The starting design is a 126-residue nanobody modelled against a SPRY domain containing protein from Bacillota. Every structure here is computed rather than measured, as is every judgment that an edit helps, harms or preserves binding.

Target sequence: MRILNQDNNIAVRNVLLMLTMEEAAELKDDLERLLSKKALNDHSHINDLEYEHELTISLYDENNIEEFDERIKKLIIQDE

Starting nanobody, numbered sequentially rather than by an antibody scheme: QVQLVESGGGSVQAGGSLRLSCAASGNTDNILILGWFRQAPGKEREGVAALLKLLNFPYYADSVKGRFTVSLDNAKNTVYLQMNSLKPEDTALYYCAANTRGQGKRALLPEVYDYWGQGTQVTVSA

Modelled complex:
């Protein structure tokens, strides 16, 4: 697992996510889609109603990271 | 703080190809989404393509899928729009845009973009 704060581009070790029931249901459906397609760099966005918060979930394979931006490669390899 | 400069516009016959370039400069490390937009005379500005930069994941409007390709050269901080099989309805002023706030589900909406280029004209004749 790797966590990036996209507001400041800094790696995070701990995060608390507070989801509504509807947001959790959307995340569940999106995770099912991601696991079924198994496409690298495929992703999901979960937003609140007013688009003030965004969670982006992406799959990665540690042995196949060349398609990602250099910032993401650093995050995966170094956890920084 | 981000500056965007488009180039590569011009005139071409239907069925032809063009490649647009957008050079980004300034504080580019905070860019999350790079977008291409277009505006024809008397029409609203519309999203054409976008690139979720960190994941290198492209989005396309339905009208251009299979004909246009967005890509990024990180070494040059330059985003490209390869336009193939051009049609007269593709005639427009094309804009490059940068988003630093996220909202990836809305990547083809102009209101989520913070920085804009000046535009480059593409004209496709029948």
């Amino acid at each position: 697992m790797r966590i990036l704060n996209q507001d400041n581009n800094i790696a995070v070790r701990n995060v608390l996510l507070m989801l509504t029931m509807e947001e959790a249901a959307e995340l569940k459906d999106d995770l099912e889609r991601l696991l079924s397609k198994k496409a690298l760099n495929d992703h999901s966005h979960i937003n609140d109603l007013e688009y003030e918060h965004e969670l982006t979930i992406s799959l990665y394979d540690e042995n196949n990271i060349e398609e990602f931006d250099e910032r993401i490669k650093k995050l995966i390899i170094q956890d920084e | 703080q981000v500056q965007l400069v488009e180039s590569g516009g011009g005139s071409v016959q239907a069925g032809g190809s063009l490649r647009l370039s957008c050079a980004a400069s300034g504080n580019t490390d905070n860019i999350l989404i790079l977008g291409w937009f277009r505006q024809a005379p008397g029409k609203e500005r519309e999203g054409v393509a976008a690139l979720l930069k960190l994941l290198n994941f492209p989005y396309y409007a339905d009208s251009v899928k299979g004909r246009f390709t967005v890509s990024l050269d990180n070494a040059k901080n330059t985003v490209y729009l390869q336009m193939n099989s051009l049609k007269p309805e593709d005639t427009a002023l094309y804009y490059c845009a940068a988003n630093t706030r996220g909202q990836g589900k809305r990547a083809l909406l102009p209101e989520v973009y913070d920085y804009w280029g000046q535009g480059t004209q593409v004209t496709v004749s029948a």

The nanobody's CDR2 loop lies across the target's strand residues His43 and His45 and extends to Phe68, Asp69 and Ile72. CDR3 also meets His45, along with the target's Glu26, Tyr51 and Glu54, while CDR1 touches the target's Gln6. Each step edits the nanobody and is compared with the best design so far.

The first step changes leucine 32 to arginine in CDR1 and leucine 52 to glutamate in CDR2. Leu32 rests against the target's Gln6, and Leu52 against its His43 and His45. What is the expected effect on binding?

Result: probably improved binding, and both edits are carried forward. Arg32 hydrogen-bonds to the target's Gln6 backbone and Asn9. Glu52 hydrogen-bonds to both histidines, while the binder's Tyr59 loses its bond to His45 and its packing against His43. Polar side chains seem to suit these polar partners, though the credit cannot be divided.

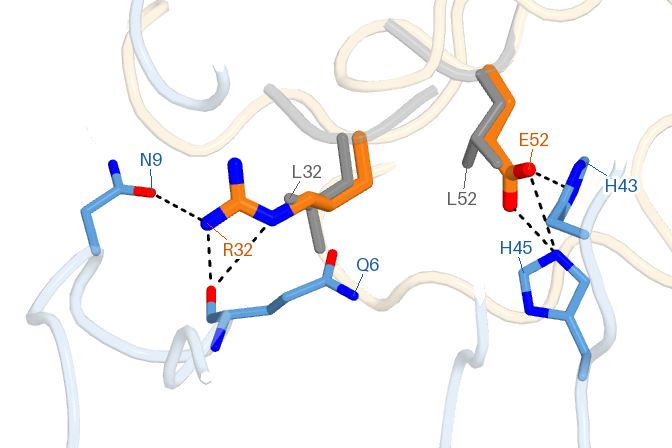
Leucine 32 to arginine and leucine 52 to glutamate near the target's Gln6, Asn9, His43 and His45, with old side chains gray, new ones orange and target residues blue. In every panel, a dashed line is a polar contact in that particular model; the description keeps to bonds found in a majority of the models.

Step 2 changes glutamate 52 to lysine and lysine 53 to arginine. Glu52 bonds to the target's histidine pair, and Lys53 forms a salt bridge with its Asp69. Is this variant predicted to bind better or worse?

Result: worse, in the model. Both positions keep their contacts, but the binder's Tyr59 and Lys105 lose hydrogen bonds to the target's His43 and His45 backbone, respectively. Reversing the charge at 52 may unsettle this network.

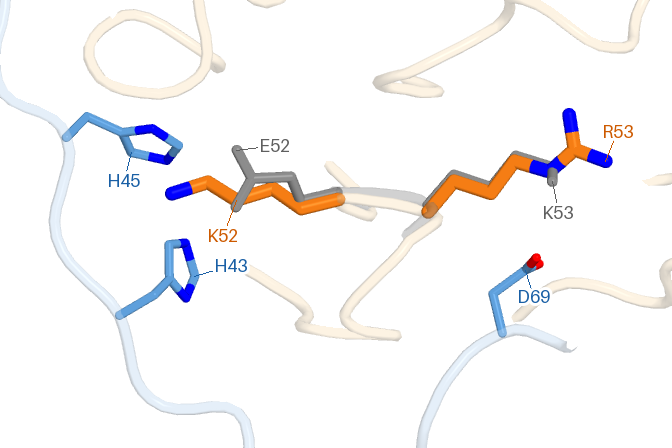
Glutamate 52 to lysine and lysine 53 to arginine, with the target's His43, His45 and Asp69.

Step 3 changes glutamate 52 to aspartate and leucine 55 to isoleucine. Glu52 reaches the target's histidines, and Leu55 nestles against its His43, Ser58 and Phe68. Upgrade or downgrade for predicted binding?

Result: a large downgrade, with no reliable placement on the target. Aspartate may be too short, or isoleucine may branch too near the backbone to fit.

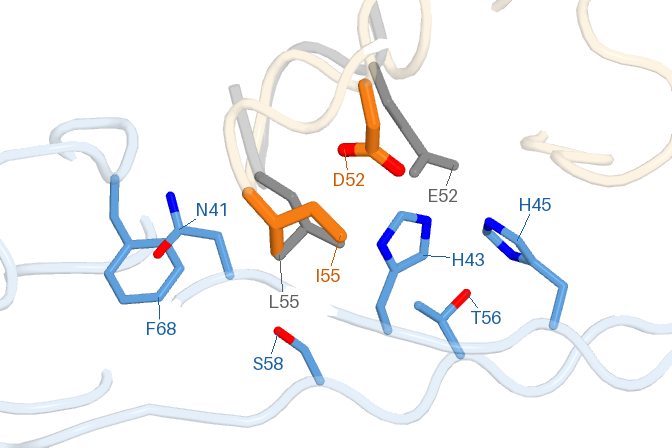
Glutamate 52 to aspartate and leucine 55 to isoleucine, with the target's His43, His45, Ser58 and Phe68.

Step 4 changes phenylalanine 57 to asparagine in CDR2, where the ring lies against the target's His43. What is the computed verdict?

Result: very unfavorable, with much weaker binding predicted and the docking uncertain. A small polar amide probably cannot replace the broad surface the ring offers His43.

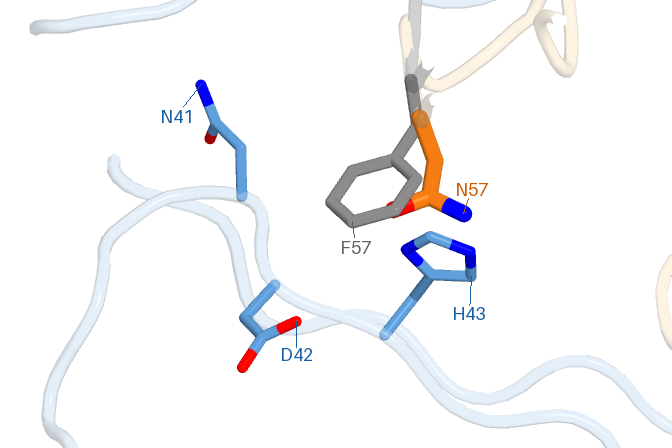
Phenylalanine 57 to asparagine, with the target's Asn41, Asp42 and His43.

Step 5 changes phenylalanine 57 to tyrosine and, in CDR3, glycine 104 to asparagine. Phe57 leans on the target's His43, and Gly104 only grazes its His45 and Glu54. Which word fits the predicted binding, stronger or weaker?

Result: weaker. Tyr57 still meets His43, and Asn104 bonds through its backbone to Glu54. However, the binder's Arg32 loses its bond to the target's Asn9, and its Gln103 stops packing against the target's Tyr51. Either edit might have nudged the fit.

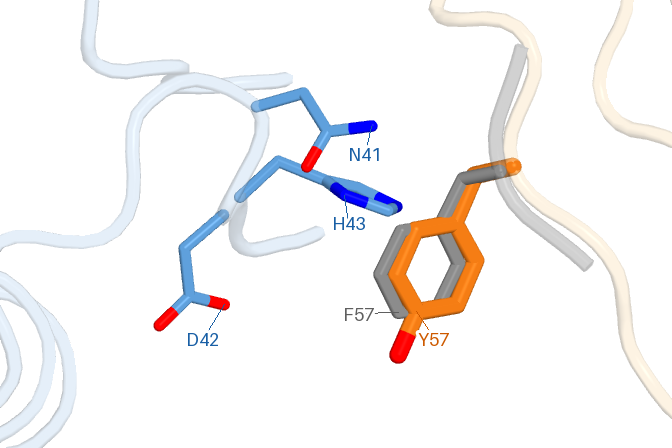
Phenylalanine 57 to tyrosine, with the target's Asn41, Asp42 and His43.

Step 6 changes lysine 53 to asparagine and leucine 54 to tryptophan. Lys53 pairs with the target's Asp69, while Leu54 sits among its Gln6, Asp69 and Ile72 and bonds to Asp69 backbone to backbone. Is the prediction a stronger binder, a weaker binder or no change?

Result: a much weaker binder is predicted, with no dependable bound arrangement. Asparagine cannot form the salt bridge, and tryptophan may overfill leucine's space.

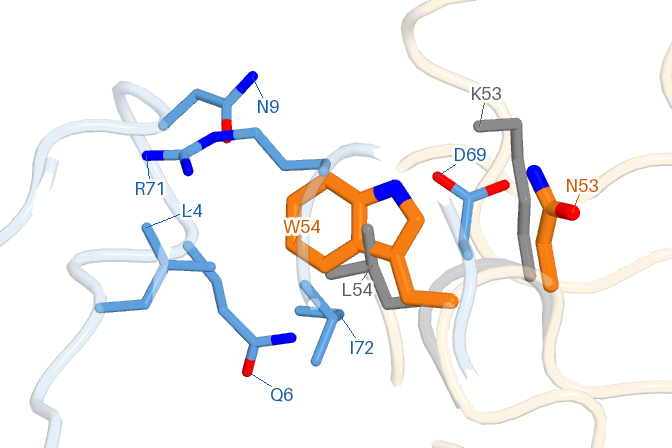
Lysine 53 to asparagine and leucine 54 to tryptophan, with the target's Gln6, Asp69, Arg71 and Ile72.

Step 7 changes glutamate 52 to aspartate and tyrosine 59 to aspartate. Both old residues hydrogen-bond to the target's His43, and Glu52 also to its His45. What is expected to happen to binding?

Result: probably greatly diminished binding, and the model cannot settle on a complex. Both replacements are shorter, so they may fall short of the histidines, and their like charges may repel.

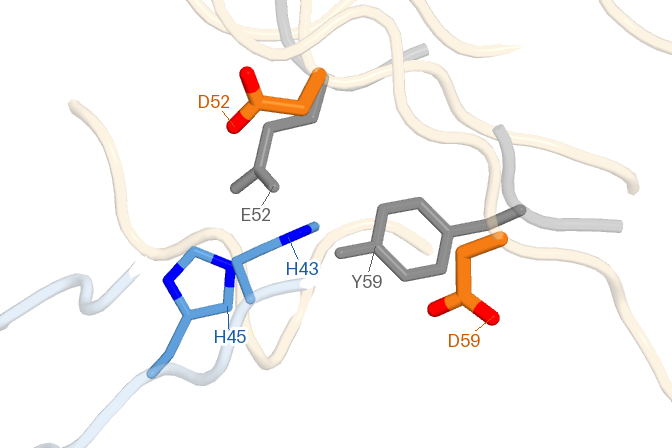
Glutamate 52 to aspartate and tyrosine 59 to aspartate, with the target's His43 and His45.

Step 8 changes leucine 55 to glycine and, in CDR3, arginine 106 to valine. Leu55 contacts the target's His43, Ser58 and Phe68, and Arg106 lies along its Tyr51. Would modelled binding be better or worse?

Result: far worse, leaving the nanobody's position unresolved. Glycine presumably leaves a gap where leucine sat, and valine may not reach Tyr51.

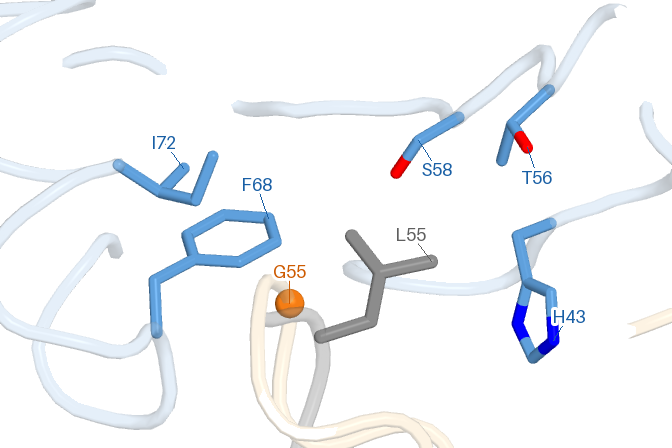
Leucine 55 to glycine, with the target's His43, Ser58 and Phe68.

Step 9 changes arginine 32 to tyrosine and arginine 106 to leucine. Arg32 bonds to the target's Gln6 backbone and Asn9, and Arg106 flanks its Tyr51. Is this a predicted upgrade or downgrade?

Result: a steep downgrade, with no trustworthy model of the complex. Losing long, positive side chains may be costly against a target rich in acidic residues.

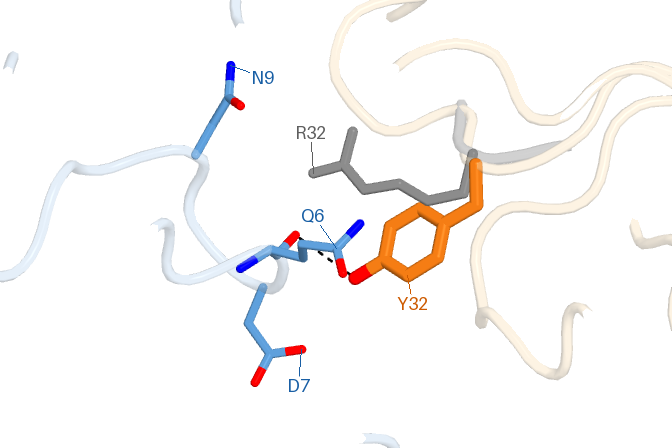
Arginine 32 to tyrosine, with the target's Gln6, Asp7 and Asn9.

Step 10 changes glutamine 103 to asparagine and lysine 105 to tyrosine. Gln103 engages the target's Tyr51 and Glu54, while Lys105 forms a salt bridge with its Glu26 and touches its His45. What is the verdict on predicted binding?

Result: unfavorable. Tyr105 lies against the target's Ser44 and His45 but gives up the salt bridge, a plausible cause. Asn103 lacks the bond to the Tyr51 backbone, and the binder's Arg32 and Leu54 lose contacts with the target's Asn9 and Gln6, respectively.

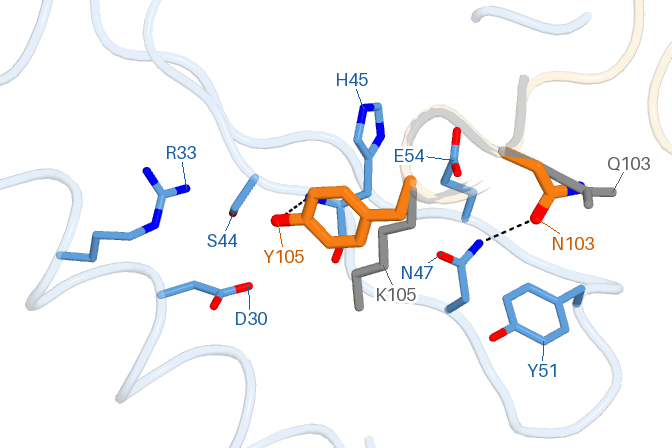
Glutamine 103 to asparagine and lysine 105 to tyrosine, with the target's Ser44, His45, Tyr51 and Glu54.

Step 11 changes glycine 102 to lysine, at a CDR3 position that just brushes the target's Glu54. Stronger or weaker, as computed?

Result: much weaker, and no convincing docking emerges. The contacts do not explain this, but the loop may need glycine's small size or backbone freedom.

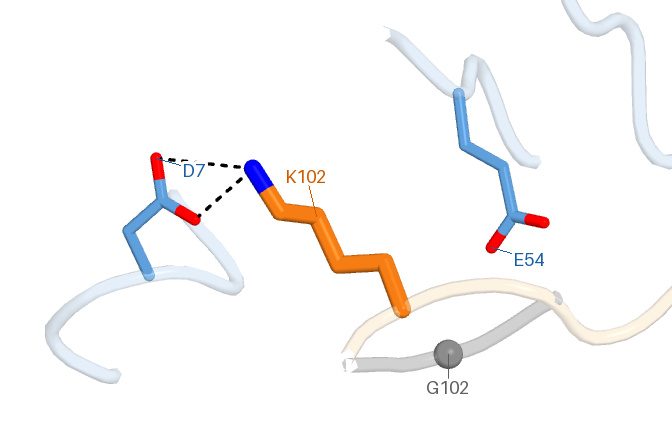
Glycine 102 to lysine, with the target's Asp7 and Glu54.

Step 12 changes glycine 104 to histidine. Gly104 makes only light contact with the target's His45 and Glu54. Does the model sort this as a stronger binder, a weaker binder or no change?

Result: a stronger predicted binder, and the edit is kept. His104 presses against His45 and Glu54, hydrogen-bonding to Glu54 through both backbone and side chain. The ring apparently fills unused space while offering the acid a polar partner.

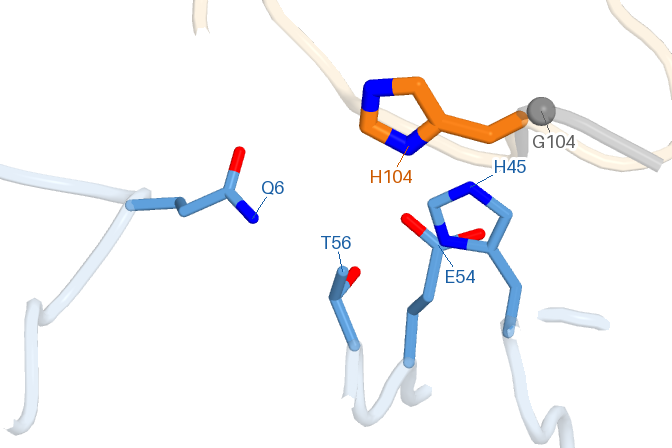
Glycine 104 to histidine, with the target's Gln6, His45, Glu54 and Thr56.

Step 13 changes asparagine 30 to phenylalanine in CDR1 and glutamine 103 to asparagine. Asn30 skims the target's Asp7 and Asn9, and Gln103 bonds to its Tyr51 and Glu54. What binding outcome is expected?

Result: probably improved binding, and both edits are carried forward. Phe30 settles against the target's Asn8, and Asn103 keeps glutamine's contacts. The ring's added surface is a plausible reason, though it is not tested alone.

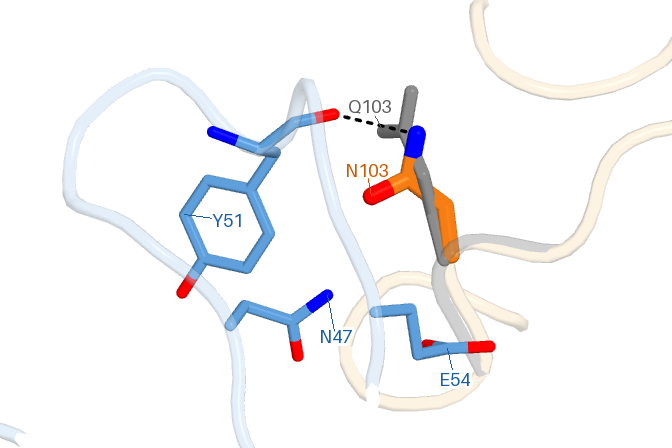
Glutamine 103 to asparagine, with the target's Asn47, Tyr51 and Glu54.

Step 14 changes arginine 101 to lysine and asparagine 103 to glutamine. Arg101 has no lasting contact with the target, while Asn103 engages the target's Tyr51 and Glu54. Better or worse in the prediction?

Result: neither; about the same, so the best design so far stands. Lys101 also finds no steady partner, and Gln103 makes the same contacts as asparagine. Either amide seems to serve, which points to Phe30 as the likelier source of the previous gain.

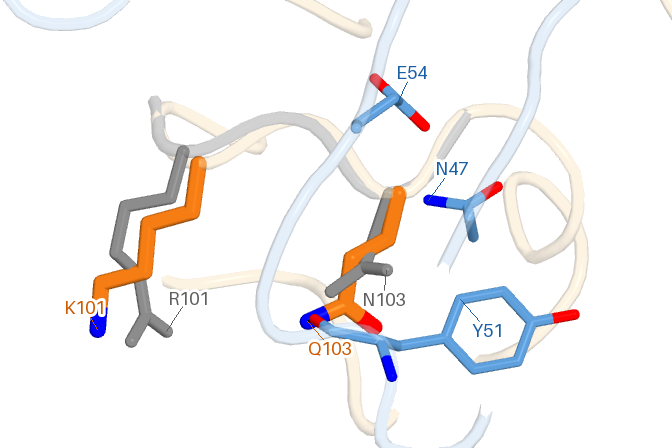
Arginine 101 to lysine and asparagine 103 to glutamine, with the target's Asn47, Tyr51 and Glu54.

Step 15 changes aspartate 29 to threonine in CDR1 and histidine 104 to threonine. Asp29 lightly touches the target's Asn9, and His104 sits against its His45 and Glu54. Is modelled binding upgraded or downgraded?

Result: heavily downgraded. Thr29 still only grazes Asn9, and Thr104 keeps the hydrogen bonds to Glu54 but no longer packs against it. The binder's Leu54 gains contact with the target's Arg71, while its Arg32 loses the bond to Asn9. Removing the ring may matter, but these shifts hardly explain so large a drop.

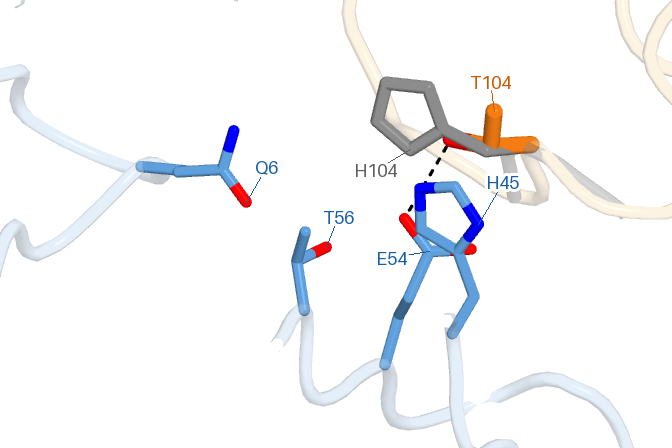
Histidine 104 to threonine, with the target's His45, Glu54 and Thr56.

Step 16 changes phenylalanine 57 to tyrosine and lysine 105 to histidine. Phe57 now rests on the target's Asn41 and His43, and Lys105 contacts its Glu26 and His45. What verdict does the computation give?

Result: unfavorable, with weaker binding predicted. Tyr57 keeps His43 but loses Asn41. His105 keeps His45 but, shorter and mostly neutral, forms no salt bridge with Glu26. Either loss could be responsible.

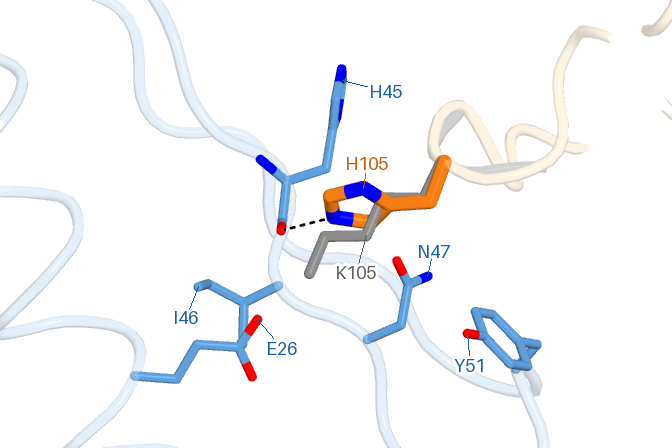
Lysine 105 to histidine, with the target's Glu26, His45 and Tyr51.

The overall best comes from step 13. It combines asparagine 30 to phenylalanine, leucine 32 to arginine, leucine 52 to glutamate, glutamine 103 to asparagine and glycine 104 to histidine. It is predicted to bind far better than the start, with moderate confidence in the modelled interface.

Final nanobody: QVQLVESGGGSVQAGGSLRLSCAASGNTDFIRILGWFRQAPGKEREGVAALEKLLNFPYYADSVKGRFTVSLDNAKNTVYLQMNSLKPEDTALYYCAANTRGNHKRALLPEVYDYWGQGTQVTVSA

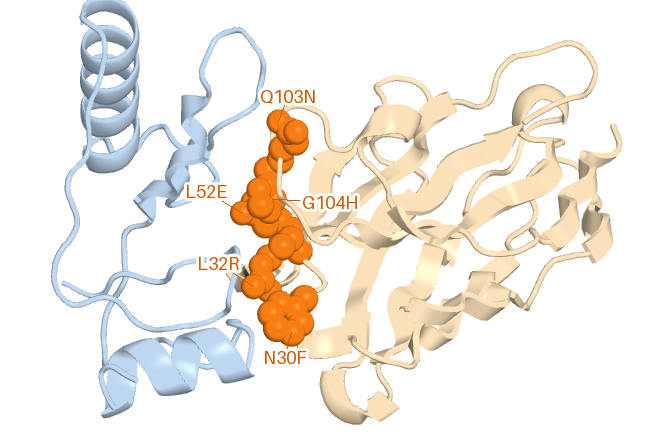
The whole final complex, with the target pale blue, the binder pale orange and side chains that differ from the start as orange spheres.

Against this target, the predictions favor a binder that surrounds the target's His43 and His45, using a glutamate at 52 and a tyrosine at 59 for hydrogen bonds and a phenylalanine at 57 for packing. Leucines at 54 and 55 cover the neighboring surface around the target's Ile72 and Phe68, and lysines at 53 and 105 pair with its Asp69 and Glu26. In CDR3, they favor histidine at 104 against the target's Glu54, with either amide at 103 and arginine at 106 beside its Tyr51. In CDR1, arginine at 32 and probably phenylalanine at 30 suit the target's loop from Gln6 to Asn9.

The clearest things to avoid, each tested alone, are asparagine at 57 and lysine in place of the binder's Gly102. More tentatively, since these edits came in pairs, the predictions disfavor shortening the side chain or reversing the charge at 52, reshaping the CDR2 leucines, putting tyrosine at 57, and giving up the positive charges at 32, 53, 105 or 106.